Interviewer: The target is CopZ, a small chaperone that carries copper ions. Where does the binder sit?

Designer: This 76-residue helical minibinder covers exposed strands, an adjoining loop and a neighboring helix. Every structure and outcome here comes from computation rather than measurement.

Interviewer: The target sequence is: MEKVSLKVKGMSCDHCVKSIEENVGTLNGVERLLVDLEKENVFIEYNVDSVSLDKLKEAIEEQGYEVES

The starting binder is: SERALERYVDFAADIRVAADSDRQRRSLLRNAMGALRIMLRRMARGGGMTEAEIERRAFEYVEKIRRKVEEALARQ

Predicted starting complex, target first:
């Protein structure tokens, strides 16, 4: 079980939060997810055996957002 | 499961305690409510809960987050 905070640019509204929650938060291996819209962070707790960090970043980017390091 | 929801409460509370404004804390709590609804709706797959029950339970867990954060801040 790993924890990460990803800086995510382009999140401008509540629809962005729901998009990430529904499409990233529901991935196999993602145990918990919380969006901090004010600080542009997405906090994720995930099982590294089930999903990789690169996959999490890719999934966020597929929703139209840019993940920084 | 009930254990997963309790772990979410701890996860969200820890993040919210670290917030540096009331606006950020309120925003985080609203987003936690959304995430809890999704978790509960997934657990209800197979027809176990109505939307009213999902909402009621999501609110109960949000209140646990709020209380946990208030208690933690009072100790600072």
């Amino acid at each position: 079980m790993e924890k990460v905070s990803l800086k995510v640019k382009g999140m401008s509204c509540d629809h962005c939060v729901k998009s990430i929650e529904e499409n990233v938060g529901t991935l196999n291996g993602v145990e918990r997810l919380l969006v901090d819209l004010e600080k542009e962070n997405v906090f994720i707790e995930y099982n590294v055996d089930s999903v990789s960090l690169d996959k999490l970043k890719e999934a966020i980017e597929e929703q139209g957002y840019e993940v920084e390091s | 499961s009930e254990r997963a929801l309790e772990r979410y409460v701890d996860f969200a509370a820890d993040i919210r305690v670290a917030a540096d404004s009331d606006r950020q804390r309120r925003s985080l709590l609203r987003n936690a409510m959304g995430a809890l609804r999704i978790m509960l709706r997934r657990m209800a797959r197979g027809g176990g809960m109505t939307e009213a029950e999902i909402e009621r339970r999501a609110f109960e867990y949000v209140e646990k987050i709020r209380r946990k954060v208030e208690e933690a801040l009072a100790r600072q």

What holds them together?

Designer: On binder helix 1, Phe11 and Ile15 cover the target's Leu34 and Phe43. On helix 2, Gln24 and Asn31 hydrogen bond to the target, and binder Asp20 and Arg23 pair with charges in its loop. Each step makes replacements in the best binder so far, called the reference.

Interviewer: How does Phe11Tyr + Ser27Arg fare?

Designer: It scores far below the starting design, with no reliable pose. Binder Phe11 lies against target Arg32, Leu33, Leu34 and Phe43, where a hydroxyl may be costly to bury. Arginine on helix 2 could also crowd the target loop, which the serine only grazes.

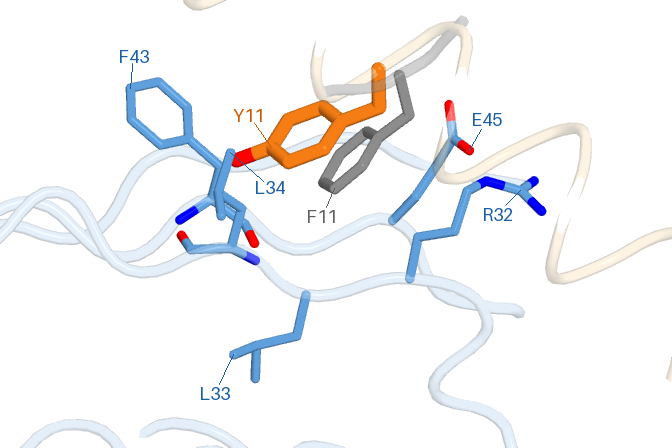
Phe11Tyr overlaid on the earlier pose, with the old side chain gray, the new one orange and target residues, including Leu34 and Phe43, blue. These views use one predicted model apiece and draw its polar contacts as dashes; the discussion ignores those that don't recur across predictions.

Interviewer: What about Ile15Trp + Asn31Lys?

Designer: That scores far below the reference, and its placement is uncertain. Tryptophan may be too bulky against target Leu34 and Phe43. Lysine removes the short amide that touches target Val17 and hydrogen bonds to the Val35 backbone.

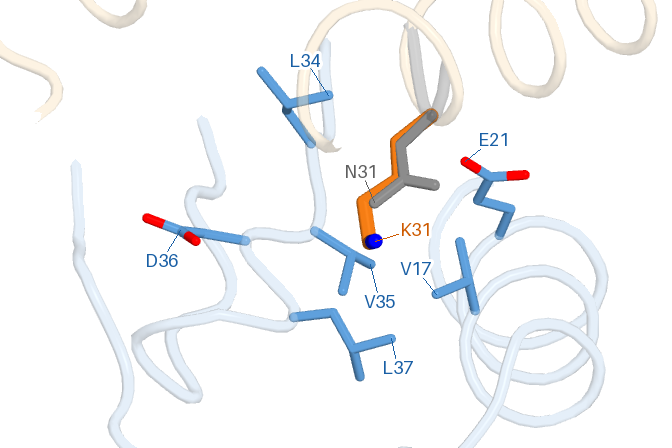
Asn31Lys overlaid on the earlier pose, near target Val17 and Val35.

Interviewer: And Asp20Glu + Gly34Phe?

Designer: This scores above the reference, and both replacements carry forward. In the binder's loop, Glu20 preserves the salt bridge to target Lys39. On helix 2, glycine hardly reaches target Glu21, whereas phenylalanine rests across Lys18, Glu21 and Glu22. Covering their hydrocarbon stems plausibly helps, though neither replacement is tested alone.

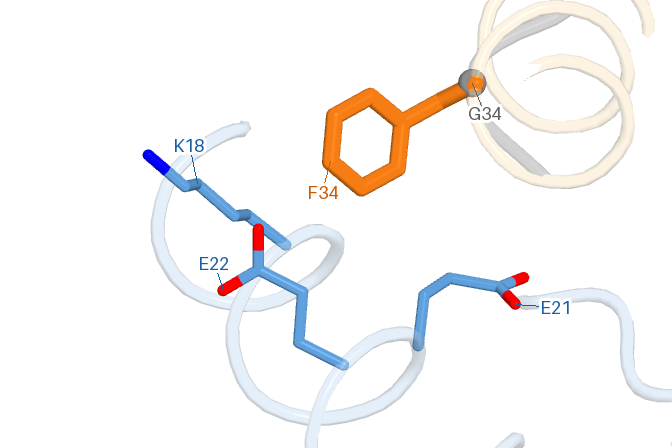
Gly34Phe beside target Lys18, Glu21 and Glu22.

Interviewer: What comes of Tyr8Trp + Ile38Arg?

Designer: It scores far below the reference, without a dependable pose. Binder Tyr8 leans on target Arg32, and binder Ile38 on target Glu21 and Glu22. Arginine looks complementary to those glutamates, but compact packing may matter more, or the larger tryptophan may not fit.

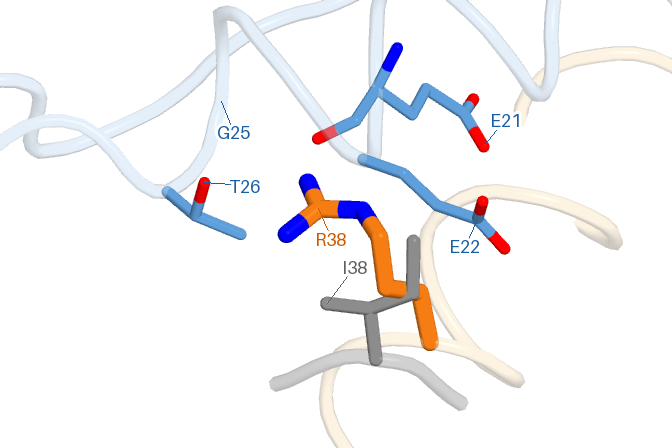
Ile38Arg near target Glu21, Glu22 and Thr26.

Interviewer: How about Arg7Glu + Phe34Gly?

Designer: The pair scores below the reference. On helix 1, Glu7 turns a like-charge encounter with target Arg32 into a salt bridge. But glycine gives up the ring's contacts with the target helix, a loss that probably outweighs the new pairing.

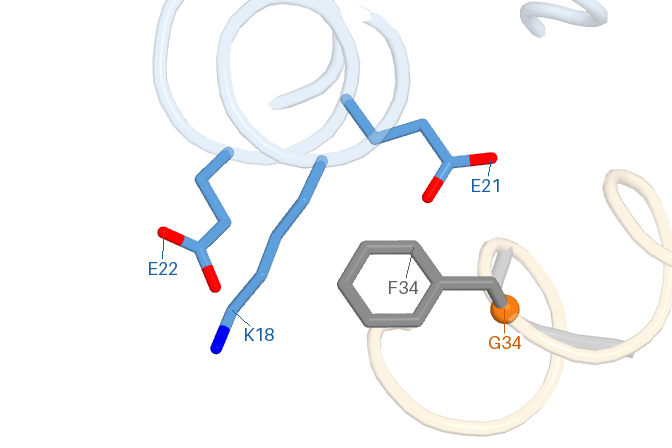
Phe34Gly opposite target Lys18, Glu21 and Glu22.

Interviewer: What does Ala12Glu + Phe34Val do?

Designer: It scores far below the reference, and no clear pose emerges. Binder Ala12 sits at the edge of target Leu34, a greasy neighbor for a carboxylate. Valine probably covers less of the target helix than phenylalanine, and it is a poorer helix former.

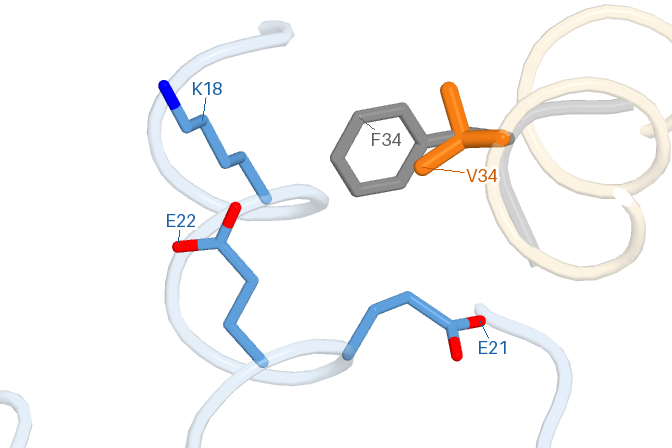
Phe34Val overlaid on the earlier pose, near target Lys18, Glu21 and Glu22.

Interviewer: And Phe11Ala + Ile38Arg?

Designer: This step scores far below the reference, with no trustworthy placement. Alanine strips away the ring covering the target's strands, a likely cost. Ile38Arg has now appeared in two heavy losses, though never by itself.

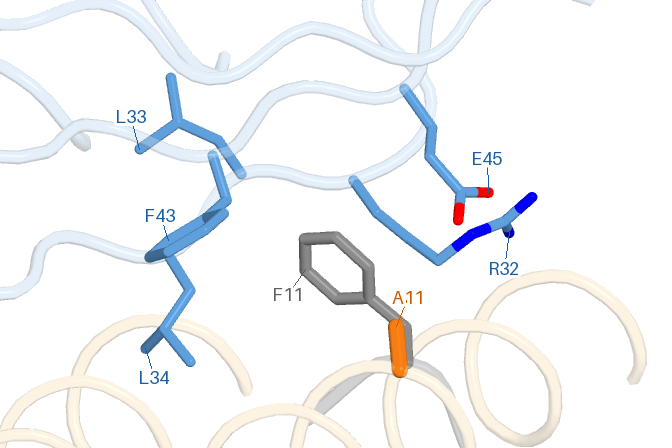
Phe11Ala overlaid on the earlier pose, facing target Leu34 and Phe43.

Interviewer: Where does Ala4Leu + Ser27Asp land?

Designer: Far below the reference, with its pose unresolved. Binder Ala4, on helix 1, just brushes target Arg32, and leucine may lack room there. Aspartate would put negative charge near target Glu38, so repulsion is another possibility.

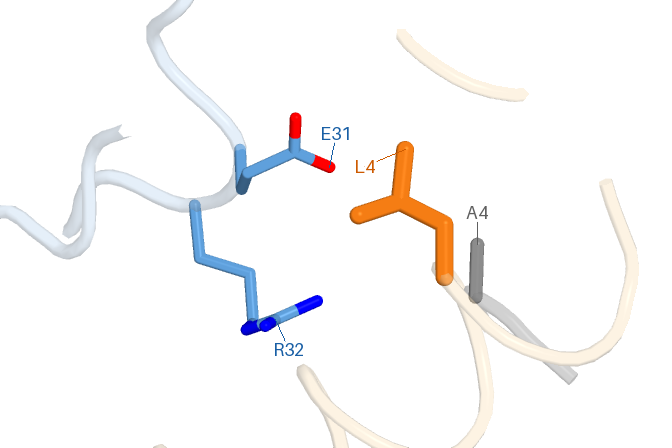
Ala4Leu overlaid on the earlier pose, near target Glu31 and Arg32.

Interviewer: What happens with Ser27Gln + Ile38Leu?

Designer: It scores above the reference and takes its place. Where serine scarcely meets the target, glutamine lies along Asp36 and Leu37, hydrogen bonding to Asp36 and the Leu37 backbone. Binder Leu38 keeps isoleucine's contacts with target Glu21 and Glu22. The longer neutral amide seems the likelier contributor, but the effects aren't separated.

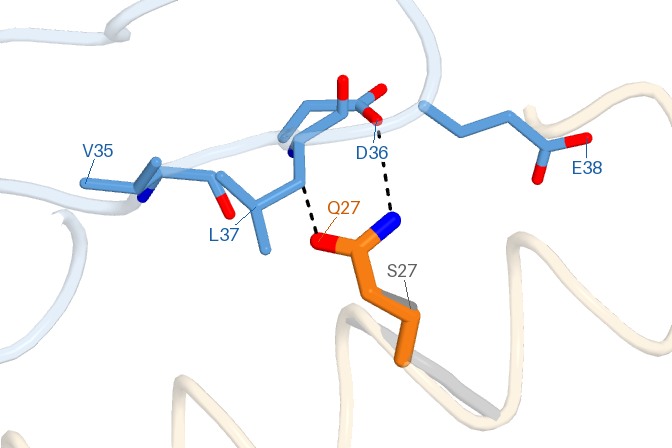
Ser27Gln alongside target Asp36, Leu37 and Glu38.

Interviewer: How does Arg23Lys + Ala32Phe compare?

Designer: It scores far below the reference and has no convincing pose. Lysine may not reproduce arginine's salt bridge to target Glu38. Binder Ala32, on helix 2, lightly touches target Leu34, and a ring there could wedge the surfaces apart.

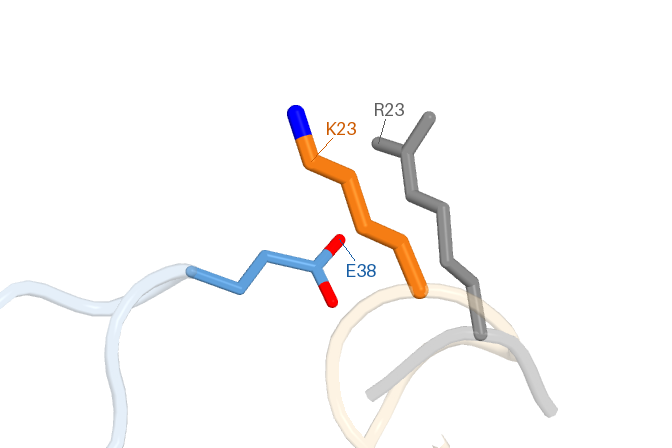
Arg23Lys overlaid on the earlier pose, beside target Glu38.

Interviewer: And Arg7Glu + Glu70Arg?

Designer: That scores above the reference, so both are kept. Binder Glu7 again forms a salt bridge with target Arg32, this time with binder Phe34 present, and binder Gln27 gains contact with target Glu38. Arg70, on helix 3, makes no lasting target contact. The charge pairing is the natural explanation, although Arg70 could act indirectly.

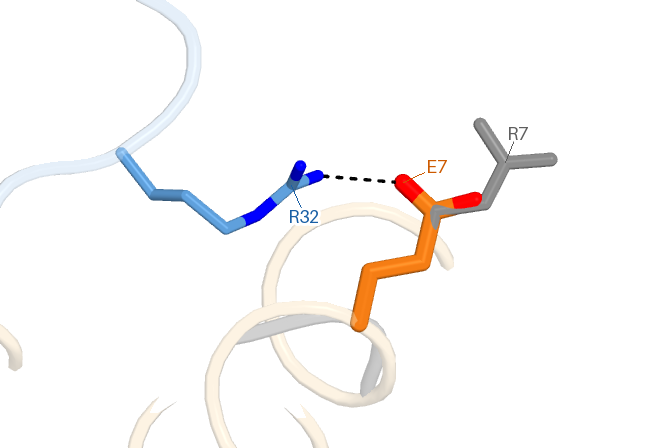
Arg7Glu next to target Arg32.

Interviewer: What of Ala18Glu + Gln24Asn?

Designer: It scores below the reference. Binder Glu18 gains a backbone hydrogen bond with target Lys39. The shorter Asn24 still bonds to target Asp36 and adds a backbone bond with Glu38, but loses touch with Lys39. Meanwhile binder Glu20 and Arg23 lose their salt bridges, which the new hydrogen bonds apparently don't repay.

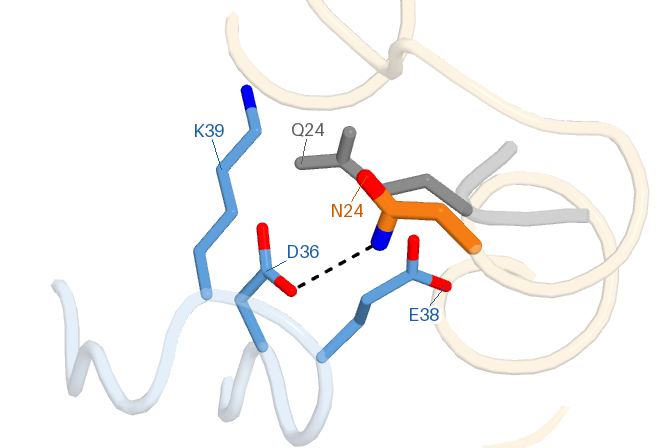
Gln24Asn among target Asp36, Glu38 and Lys39.

Interviewer: How does Ala13Val + Ala35Arg turn out?

Designer: This one scores below the reference. On helix 2, Arg35 goes beyond alanine's faint contacts, forming a salt bridge to target Glu21 and hydrogen bonds to the Gly25 and Glu31 backbones. However, binder Leu38 and Arg42 lose contact with target Glu22 and Thr26, respectively. Binder Val13 stays off the target and may weaken helix 1. The contacts alone don't settle the cause.

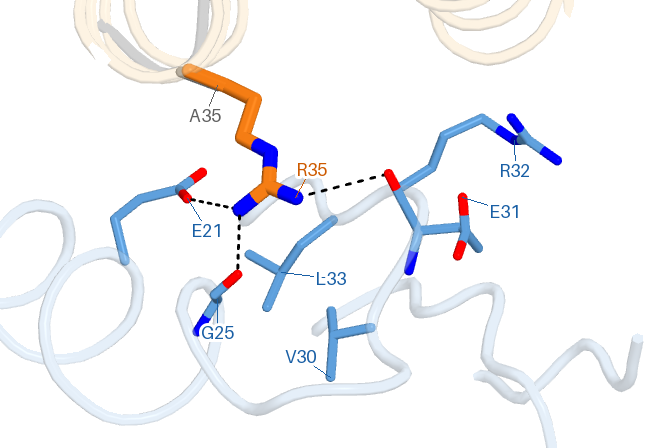
Ala35Arg near target Glu21, Gly25 and Glu31.

Interviewer: And Gln24Asn + Ala35Arg together?

Designer: They score below the reference. Binder Arg35 makes the same bonds, while Asn24 again falls short of target Lys39. Binder Arg23 and Gln27 stop nestling against target Glu38, and binder Leu38 leaves target Glu22. A looser fit at the target loop may be responsible.

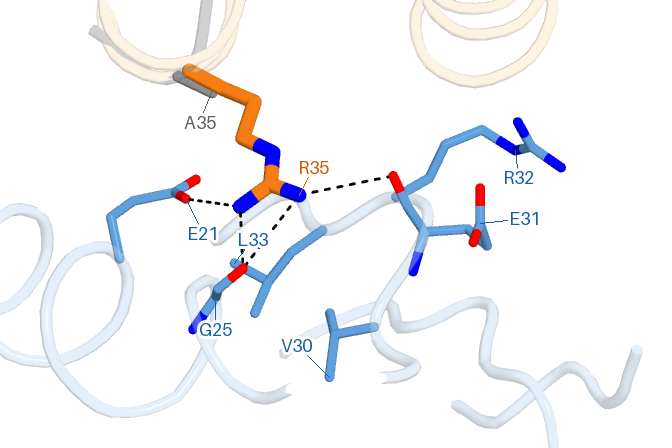
Ala35Arg with target Glu21, Gly25 and Leu33.

Interviewer: What does Arg23Lys + Gln24Asn give?

Designer: A design that scores below the reference. Lysine hardly reaches target Glu38, where arginine makes a salt bridge. Binder Asn24 holds target Asp36, but binder Gln27 lets go of it, and Glu20 loses its salt bridge to target Lys39. The shorter side chains seem to unsettle this polar network.

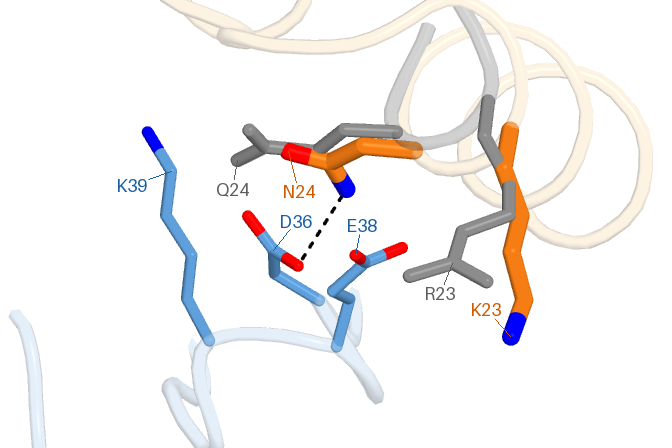
Arg23Lys + Gln24Asn facing target Asp36, Glu38 and Lys39.

Interviewer: How about Gln27Lys + Arg45Ala?

Designer: It scores far below the reference. Lysine gains a salt bridge to target Glu38, and binder Arg30 gains one to target Asp14, but glutamine's hydrogen bonds to target Asp36 and Leu37 disappear. Binder position 45, in a loop, has no persistent target contact either way. I infer that charge pairing is a poor substitute for the amide's fit.

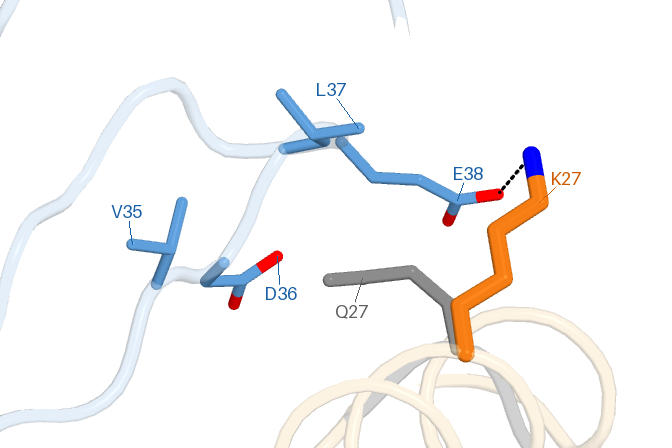
Gln27Lys beside target Asp36, Leu37 and Glu38.

Interviewer: Where does Gln24His + Phe34Tyr stand?

Designer: Below the reference. Histidine keeps glutamine's target partners, and tyrosine adds a hydrogen bond to target Glu22. The cost may lie with their neighbors: binder Gln27 loses target Asp36, and binder Arg23 fits less closely against target Glu38.

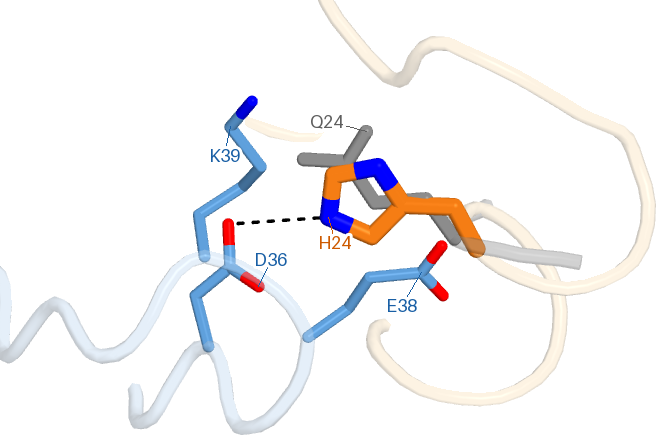
Gln24His near target Asp36, Glu38 and Lys39.

Interviewer: What about Arg16Ala + Ala35Arg?

Designer: It scores above the reference, and both carry forward. Binder Arg35 pairs with target Glu21 and bonds to the Gly25 backbone. Binder Tyr8 bonds to the target's Leu33 backbone and Phe34 reaches target Val17, though contacts with target Glu22 and Thr26 go. Position 16, on helix 1, has no stable target contact before or after. Since Ala35Arg loses with other partners, context evidently matters; removing Arg16 might offset the added positive charge.

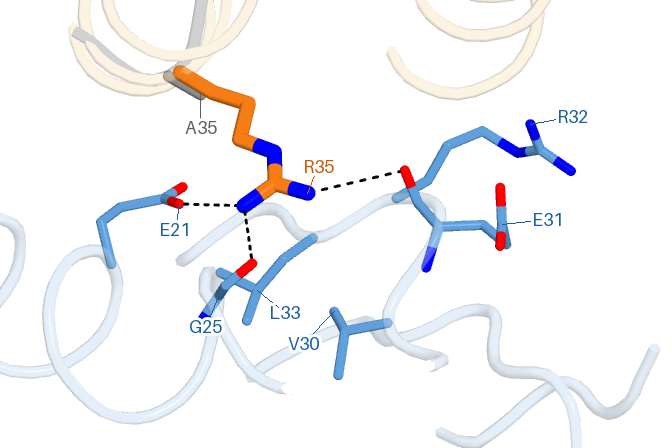
Ala35Arg opposite target Glu21 and Gly25.

Interviewer: And Glu20Tyr + Gln27Arg?

Designer: That scores far below the reference. Tyrosine touches target Lys39 but cannot form the salt bridge. Arginine only skims target Asp14 and Leu37, giving up glutamine's hydrogen bonds. Either loss could matter, despite a salt bridge regained between binder Arg30 and target Asp14.

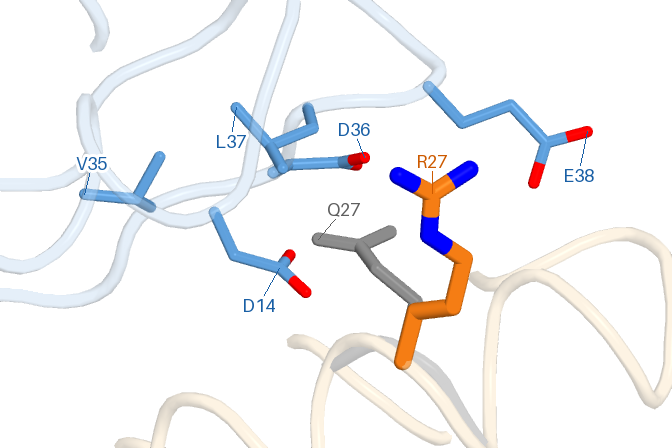
Gln27Arg near target Asp14, Asp36 and Leu37.

Interviewer: Which design is best overall?

Designer: The one carrying Arg7Glu + Arg16Ala + Asp20Glu + Ser27Gln + Gly34Phe + Ala35Arg + Ile38Leu + Glu70Arg. It scores far above the start, and its interface is predicted with confidence.

Its sequence is: SERALEEYVDFAADIAVAAESDRQRRQLLRNAMFRLRLMLRRMARGGGMTEAEIERRAFEYVEKIRRKVREALARQ

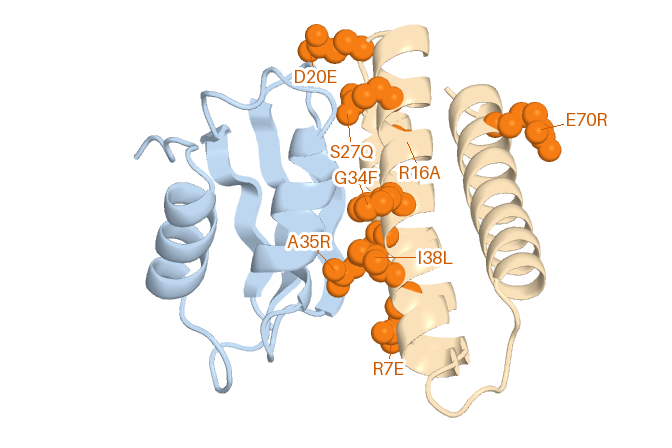
The final complex, with the target pale blue, the binder pale orange and side chains that differ from the start as orange spheres.

Interviewer: So what does this target want from a binder?

Designer: The predictions favor a hydrophobic center, with binder Phe11, Ile15 and Leu28 covering the patch around target Leu34 and Phe43. Beside it, binder Tyr8 and Asn31 hydrogen bond to the target's backbone. Against the target helix, they favor a phenyl ring at binder position 34 and an aliphatic side chain at 38.

Around target Asp36, they favor glutamines at binder positions 24 and 27, neutral and long enough to reach their partners. Matching charges line the rim: binder Glu7 with target Arg32, Glu20 with target Lys39, and Arg23 with target Glu38. Binder Arg35 pairs with target Glu21, but comes out ahead only alongside Arg16Ala.

Because replacements come in pairs, individual blame is tentative. Still, the predictions disfavor designs with a charge at binder position 27, shorter side chains at 24 or 34, arginine at 38, a replacement for Phe11, or added bulk or charge beside the hydrophobic center. They tend to favor new contacts that leave the polar network around the target loop intact.